# A minibinder for a Chloroflexota four-helix bundle protein

The binder covers a mostly helical surface on its target, a four-helix bundle protein from Chloroflexota. Phenylalanine, valine and methionine side chains form a nonpolar patch there, with arginines, lysines and glutamates alongside.

Target sequence: MPKPPFDIRERTFLFGVRVVKFVRKLPKDVASIELARQVMRSGTSVGANVEESDGAESKKDKVHKLSVARKEAKETRHWLRTLKEAEIAVSPEIDELLAESLELVRILSKIIQNLNASD

Starting binder, 76 residues: SELEFLLELLPGSPGTFEKKSVAAVLAVLLEEEEDEEEAIKKAEEMVEKIEEKHGDIANIPFEELQKILEEALEEQ

The binder's first helix and the following loop lie against target residues including Arg24, Arg37 and Met40. Its second helix crosses target Phe13, Val17 and Val20, and its third reaches target Phe13, Leu14 and Lys21.

All structures and binding outcomes here are computed predictions, not experimental observations. Each step alters the current lead, meaning the best design so far, and its changes are carried forward only if they improve on it.

## 1. Valine in place of Phe5, methionine in place of Leu29

For the variant with valine in place of Phe5 and methionine in place of Leu29, predicted binding strength shrinks. In the starting binder, Phe5 rests against target Lys28, while Leu29 only grazes target Arg24. The variant cannot be placed reliably on the target. Valine may be too short to reach the lysine, but either change could be responsible.

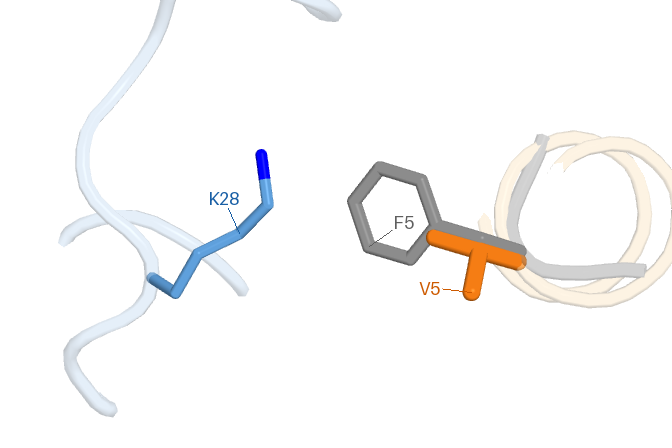
Valine in place of binder Phe5 near target Lys28, with the old side chain gray, the new one orange and the target blue. Only one of the repeated predictions is pictured each time, with dashes for its possible hydrogen bonds; the text follows the consensus of the predictions, so the two can differ.

## 2. Tyrosine in place of Leu9, glutamine in place of Glu32

In the presence of tyrosine in place of Leu9 and glutamine in place of Glu32, modelled binding appears diminished. Binder Leu9 sits against target Arg37 and Met40, and binder Glu32 forms a salt bridge with target Arg24. The new contacts are uncertain. Neutral glutamine cannot keep the charge pairing, and tyrosine may also crowd the first helix.

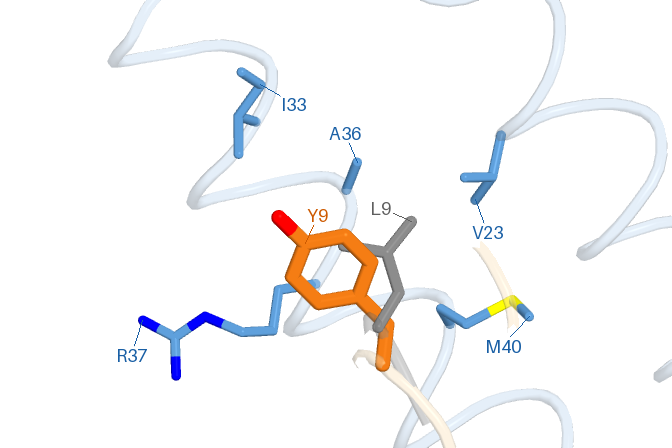
Tyrosine in place of binder Leu9, with target Val23, Ile33, Ala36, Arg37 and Met40.

## 3. Tyrosine in place of Val28

With tyrosine in place of Val28, the binder is predicted to underperform the current lead by a wide margin. This valine, on the second helix, nestles among target Val17, Val20, Lys21 and Arg24. No dependable bound arrangement emerges with tyrosine, which suggests that a space suited to a compact nonpolar group cannot take a large ring.

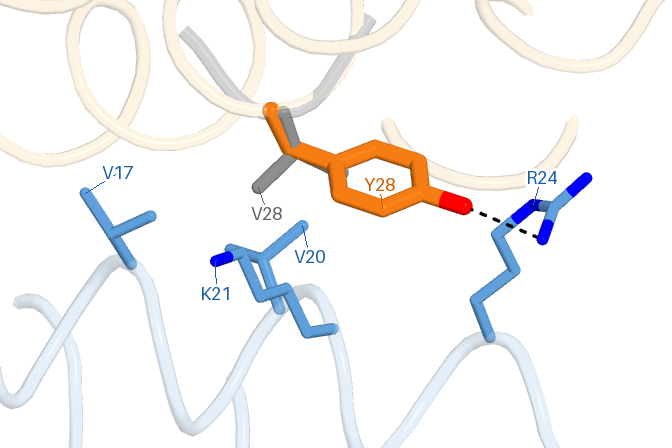
Tyrosine in place of binder Val28, with target Val17, Val20, Lys21 and Arg24.

## 4. Tryptophan in place of Leu9

Given tryptophan in place of Leu9, binding is expected to be diminished. Leucine lies against target Arg37 and Met40, whereas the tryptophan variant has no well-defined position on the target. Because this change comes alone, it supports the idea that the site has little room for extra bulk.

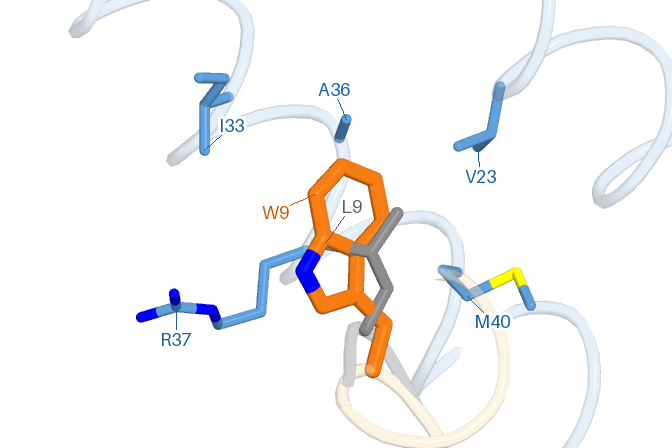
Tryptophan in place of binder Leu9, with target Val23, Ile33, Ala36, Arg37 and Met40.

## 5. Alanine in place of Leu9

Alanine in place of Leu9 is, by prediction, probably a neutral change. Alanine still touches target Arg37 and Met40, although binder Phe5 loses contact with target Lys28. Position 9 thus seems to tolerate trimming better than enlargement. The current lead keeps its leucine.

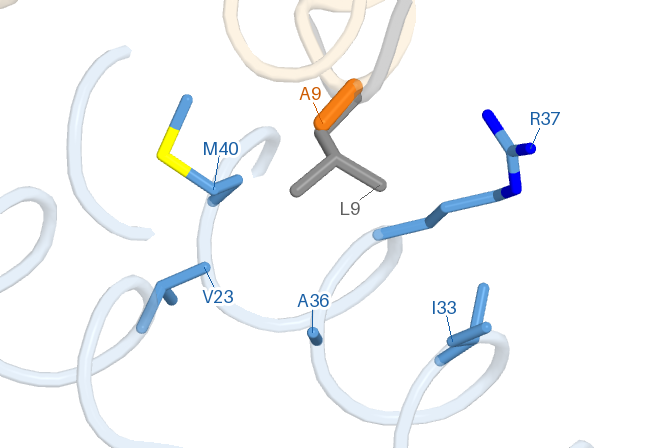
Alanine in place of binder Leu9, with target Val23, Ile33, Ala36, Arg37 and Met40.

## 6. Aspartate in place of Phe5, phenylalanine in place of Glu44

For the variant with aspartate in place of Phe5 and phenylalanine in place of Glu44, computed binding strength falls. The first change removes the ring that meets target Lys28. The second adds a ring on the third helix, where glutamate only brushes target Phe13. A new charge pair and an aromatic contact are both conceivable, but the modelled complex is too uncertain to show either.

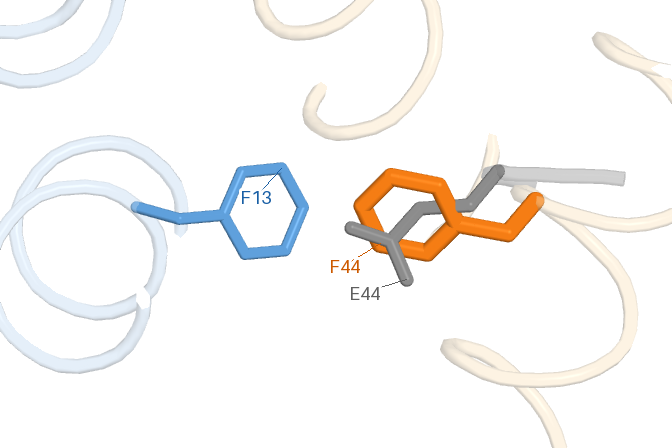
Phenylalanine in place of binder Glu44, beside target Phe13.

## 7. Glutamine in place of Glu8

In the presence of glutamine in place of Glu8, predicted binding appears unaffected. This first-helix residue hydrogen bonds to target Arg37 through its backbone both before and after, which probably explains why the side chain's charge matters little. The change is not kept.

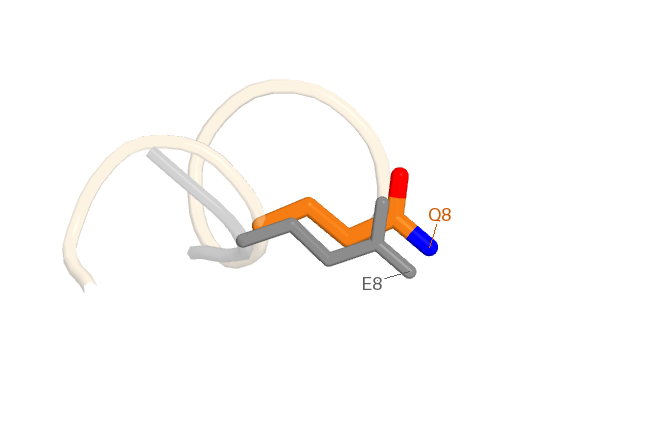
Glutamine in place of binder Glu8, with no target residue near enough to be drawn.

## 8. Glycine in place of Ala24, tryptophan in place of Ile40

With glycine in place of Ala24 and tryptophan in place of Ile40, the binder is predicted to fall far behind the current lead. Binder Ala24 touches target Phe13 and Val17, and binder Ile40 touches target Phe13 and Leu14. The variant finds no convincing fit. Glycine may loosen the second helix and tryptophan may overfill the space beside target Phe13, but their effects cannot be separated.

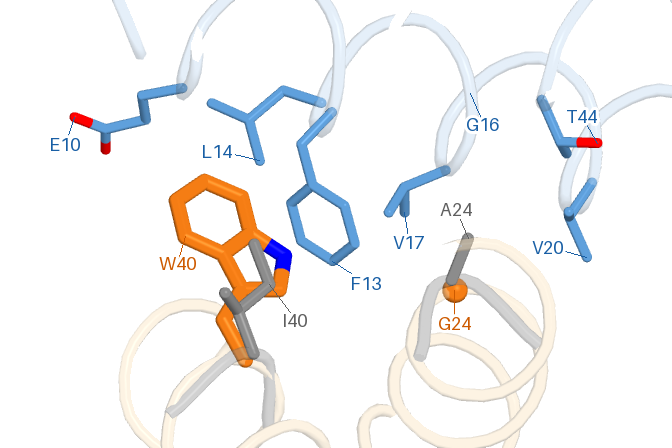
Glycine in place of binder Ala24 and tryptophan in place of Ile40, with target residues including Phe13, Leu14 and Val17.

## 9. Tyrosine in place of Phe5, asparagine in place of Ile40

Given tyrosine in place of Phe5 and asparagine in place of Ile40, binding is expected to improve. Tyrosine keeps a ring against target Lys28, and asparagine stays on target Phe13 while giving up Leu14. Elsewhere, binder Ala27 meets target Val17, binder Leu6 leaves target Arg24, and binder Lys20 leaves target Phe13. These mixed shifts do not clearly explain the gain. Both changes enter the current lead.

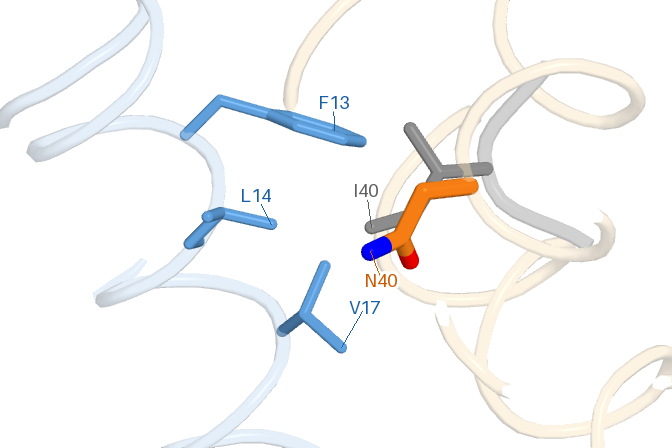
Asparagine in place of binder Ile40, with target Phe13, Leu14 and Val17.

## 10. Histidine in place of Lys20, lysine in place of Glu44

Histidine in place of Lys20, together with lysine in place of Glu44, probably makes a better binder according to the prediction. Histidine, on the second helix, retains the contacts with target Ala48 and Glu51. Binder residue 44, already against target Phe13, now adds a salt bridge to target Glu10, while binder Ala27 slips off target Val17. Turning like charges into opposite ones plausibly helps, though it is not tested alone. Both changes are kept.

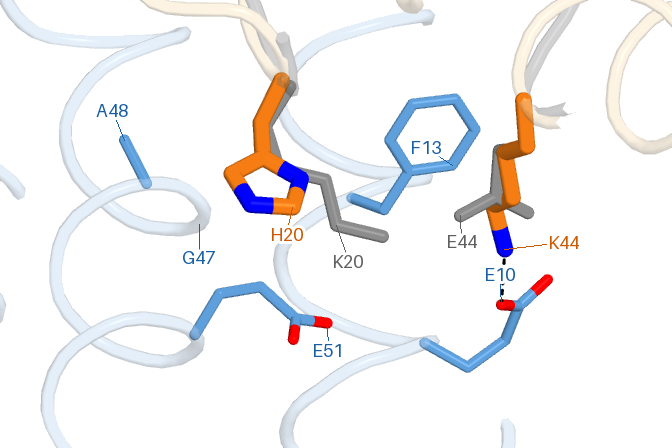
Histidine in place of binder Lys20 and lysine in place of Glu44, with target Glu10, Phe13, Gly47, Ala48 and Glu51.

## 11. Glutamine in place of Ala24

For the variant with glutamine in place of Ala24, predicted binding strength grows. In the current lead, alanine touches only target Val17. Glutamine extends over target Phe13, Gly16 and Val17 and hydrogen bonds to the backbone of that phenylalanine. The target glycine, having no side chain, probably leaves room for the amide to approach. Binder Leu10 also gains contact with target Thr44, and binder His20 with target Phe13 and Gly47. The change is carried forward.

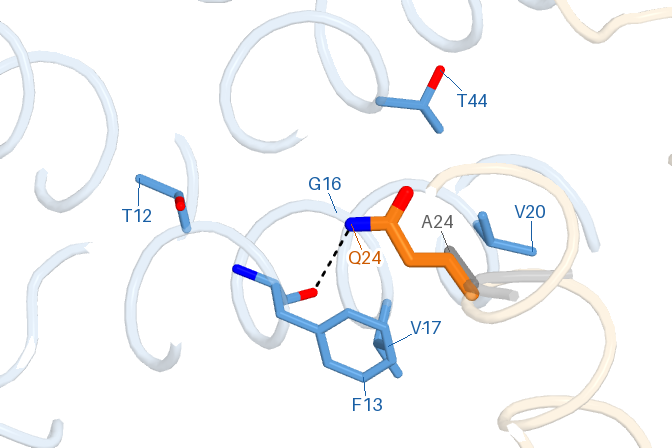
Glutamine in place of binder Ala24, with target residues including Phe13, Gly16 and Val17.

## 12. Serine in place of Thr16

In the presence of serine in place of Thr16, modelled binding appears enhanced. Neither residue makes lasting contact with the target from this binder loop, so the contacts do not account for the result. Serine joins the current lead.

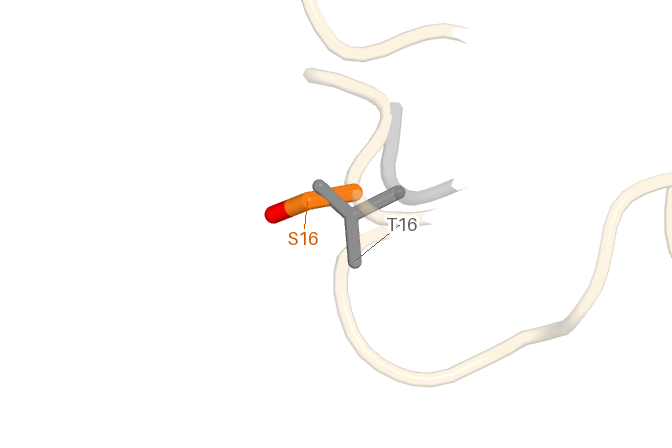
Serine in place of binder Thr16, with no target residue close enough to show.

## 13. Valine in place of Leu10, isoleucine in place of Lys44

With valine in place of Leu10 and isoleucine in place of Lys44, the binder is predicted to do much worse than the current lead. The loop leucine lies on target Met40 and Thr44, but the shorter valine scarcely reaches the methionine, and binder Leu6 loses it too. Isoleucine stays against target Phe13 but cannot pair with target Glu10. Lost packing and the lost salt bridge may both contribute.

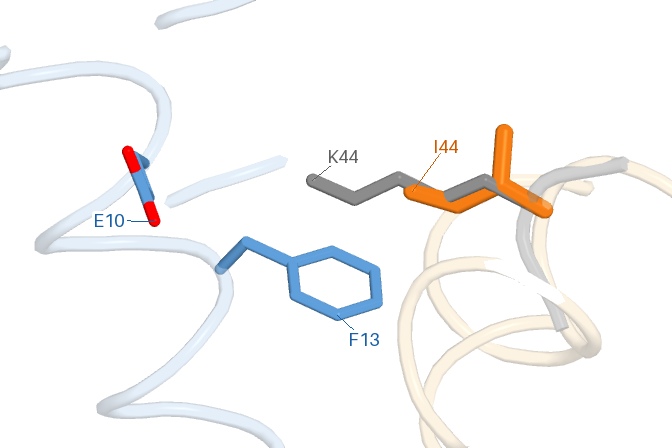
Isoleucine in place of binder Lys44, with target Glu10 and Phe13.

## 14. Alanine in place of both His20 and Gln24

Given alanine in place of both His20 and Gln24, weaker binding is expected. In the current lead, histidine hydrogen bonds to the backbone of target Ala48, and glutamine to that of target Phe13. Both bonds vanish with much of the surrounding packing, leaving binder Ala20 on target Ala48 and binder Ala24 on target Val17. New hydrogen bonds from binder Glu18 and Ser21 to target Ser45 and Thr44, respectively, apparently do not compensate.

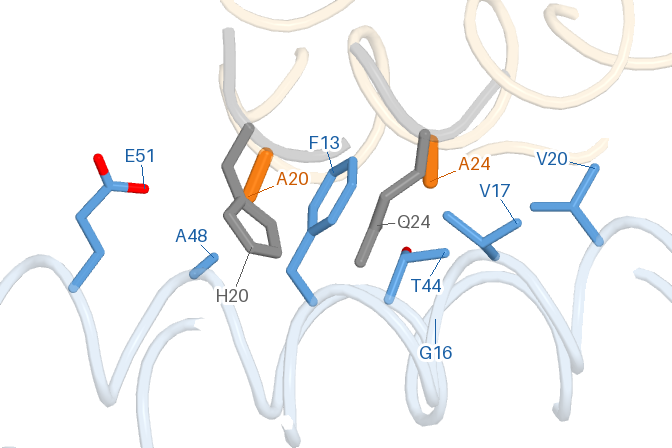
Alanine in place of binder His20 and Gln24, with target residues including Phe13, Val17, Ala48 and Glu51.

## 15. Alanine in place of Gln24

Alanine in place of Gln24, on its own, probably gives a worse binder in the prediction. The backbone hydrogen bond disappears along with packing against target Phe13, Gly16 and Thr44, and only the contact with target Val17 survives. Binder Ser21 again gains a hydrogen bond to target Thr44. This reversal agrees with step 11 that glutamine helps in its own right.

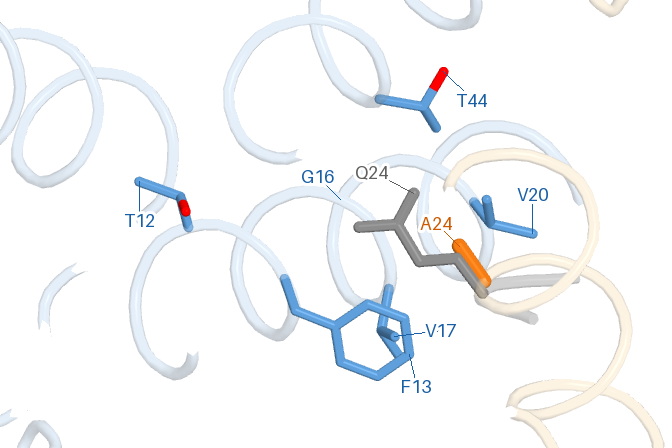
Alanine in place of binder Gln24, with target residues including Phe13, Gly16, Val17 and Thr44.

## 16. Phenylalanine in place of His20, glutamate in place of Lys44

For the variant with phenylalanine in place of His20 and glutamate in place of Lys44, computed binding strength declines. Phenylalanine, whose ring has no hydrogen-bonding nitrogen, keeps target Glu51 but loses target Phe13, Gly47 and Ala48. Glutamate still touches target Phe13, but replaces the salt bridge to target Glu10 with a like charge. Either loss could matter.

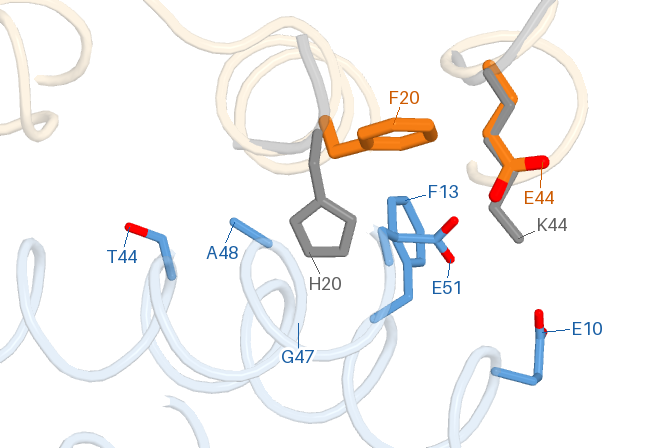
Phenylalanine in place of binder His20 and glutamate in place of Lys44, with target residues including Glu10, Phe13, Ala48 and Glu51.

## 17. Tyrosine in place of His20, alanine in place of Gln24

In the presence of tyrosine in place of His20 and alanine in place of Gln24, predicted binding appears reduced. Tyrosine touches target Ala48 and Glu51 without histidine's hydrogen bond. Alanine again keeps only target Val17, while binder Ser21 bonds to target Thr44. Since the alanine alone is unfavorable, this says little about tyrosine.

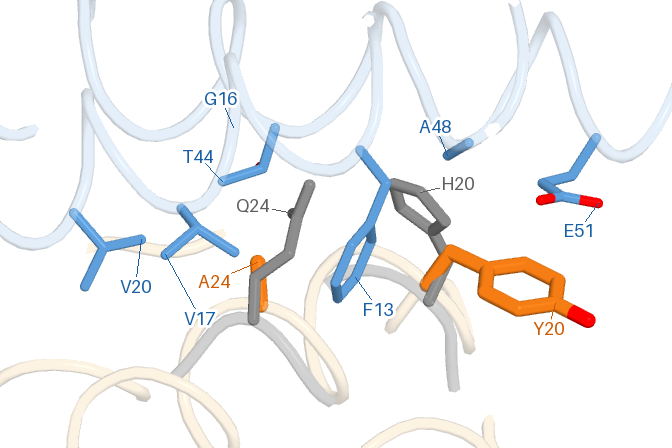
Tyrosine in place of binder His20 and alanine in place of Gln24, with target residues including Phe13, Val17, Ala48 and Glu51.

## 18. Aspartate in place of Leu6, glutamine in place of His20

With aspartate in place of Leu6 and glutamine in place of His20, the binder is predicted to trail the current lead badly. The first-helix leucine lies against target Val20, Arg24 and Met40. Aspartate forms a salt bridge with the arginine but abandons the nonpolar residues. Glutamine keeps target Ala48 and Glu51, losing the backbone hydrogen bond and target Phe13 and Gly47. A charge in a nonpolar patch is probably costly, although neither change is isolated.

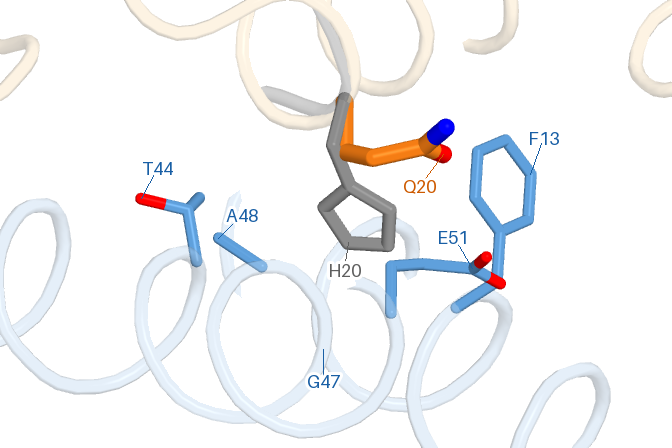
Glutamine in place of binder His20, with target Phe13, Thr44, Gly47, Ala48 and Glu51.

## 19. Phenylalanine in place of Leu6, aspartate in place of Glu32

Given phenylalanine in place of Leu6 and aspartate in place of Glu32, stronger binding is expected. Like leucine, phenylalanine meets target Val20, Arg24 and Met40, and aspartate preserves the salt bridge to target Arg24. The ring may fill the patch more fully, or the shorter acid may pair with less loss of flexibility, but the unchanged partners leave the cause open. Both changes are kept.

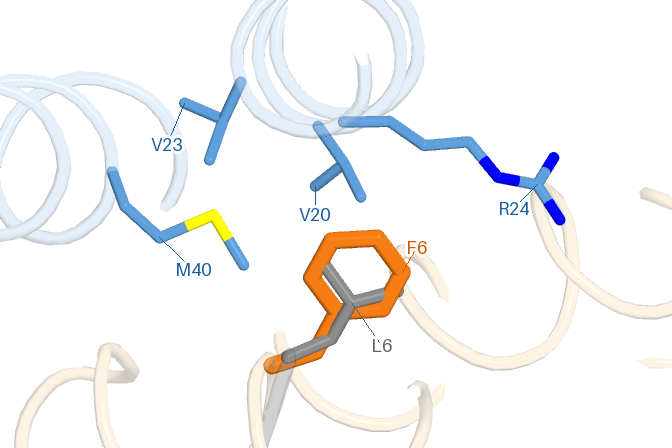
Phenylalanine in place of binder Leu6, with target Val20, Val23, Arg24 and Met40.

## The resulting design

The design from step 19 is the best overall, with a confidently modelled interface and far better predicted binding than the start. It differs from the starting binder in carrying Tyr5, Phe6, Ser16, His20, Gln24, Asp32, Asn40 and Lys44.

Final binder: SELEYFLELLPGSPGSFEKHSVAQVLAVLLEDEEDEEEANKKAKEMVEKIEEKHGDIANIPFEELQKILEEALEEQ

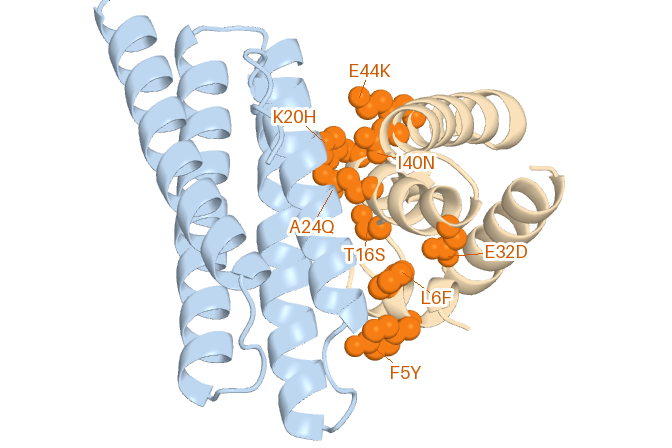
The whole final complex, with the target pale blue, the binder pale orange and side chains that differ from the start as orange spheres.

## What this target wants from a binder

On the binder's second helix, the predictions most clearly favor glutamine at position 24, reaching across target Gly16 to the backbone of target Phe13, and a compact nonpolar residue such as valine at 28. Around target Val20 and Met40 they favor nonpolar cover, supplied by phenylalanine at binder position 6 and leucine at 10, though that evidence comes from paired changes.

Paired changes also support an aromatic ring at binder position 5 against target Lys28, an acid at 32 for target Arg24, and lysine at 44 for target Glu10. Histidine at binder position 20 belongs to the favored designs, although it retains only its contact with target Glu51 in the final complex. Asparagine is accommodated at 40, and serine at 16 is favored for no evident reason. Salt bridges from binder Glu2 to target Arg24, and from binder Glu31 and Glu36 to target Lys21, are present at both start and finish but remain untested.

The predictions argue against large rings at binder positions 9 and 28. They also strongly disfavor the combinations that put a charge at 6, shorten the side chain at 10, or join glycine at 24 with tryptophan at 40. Overall, they favor keeping the target's nonpolar patch closely covered and placing polar groups where a backbone atom or an opposite charge can meet them.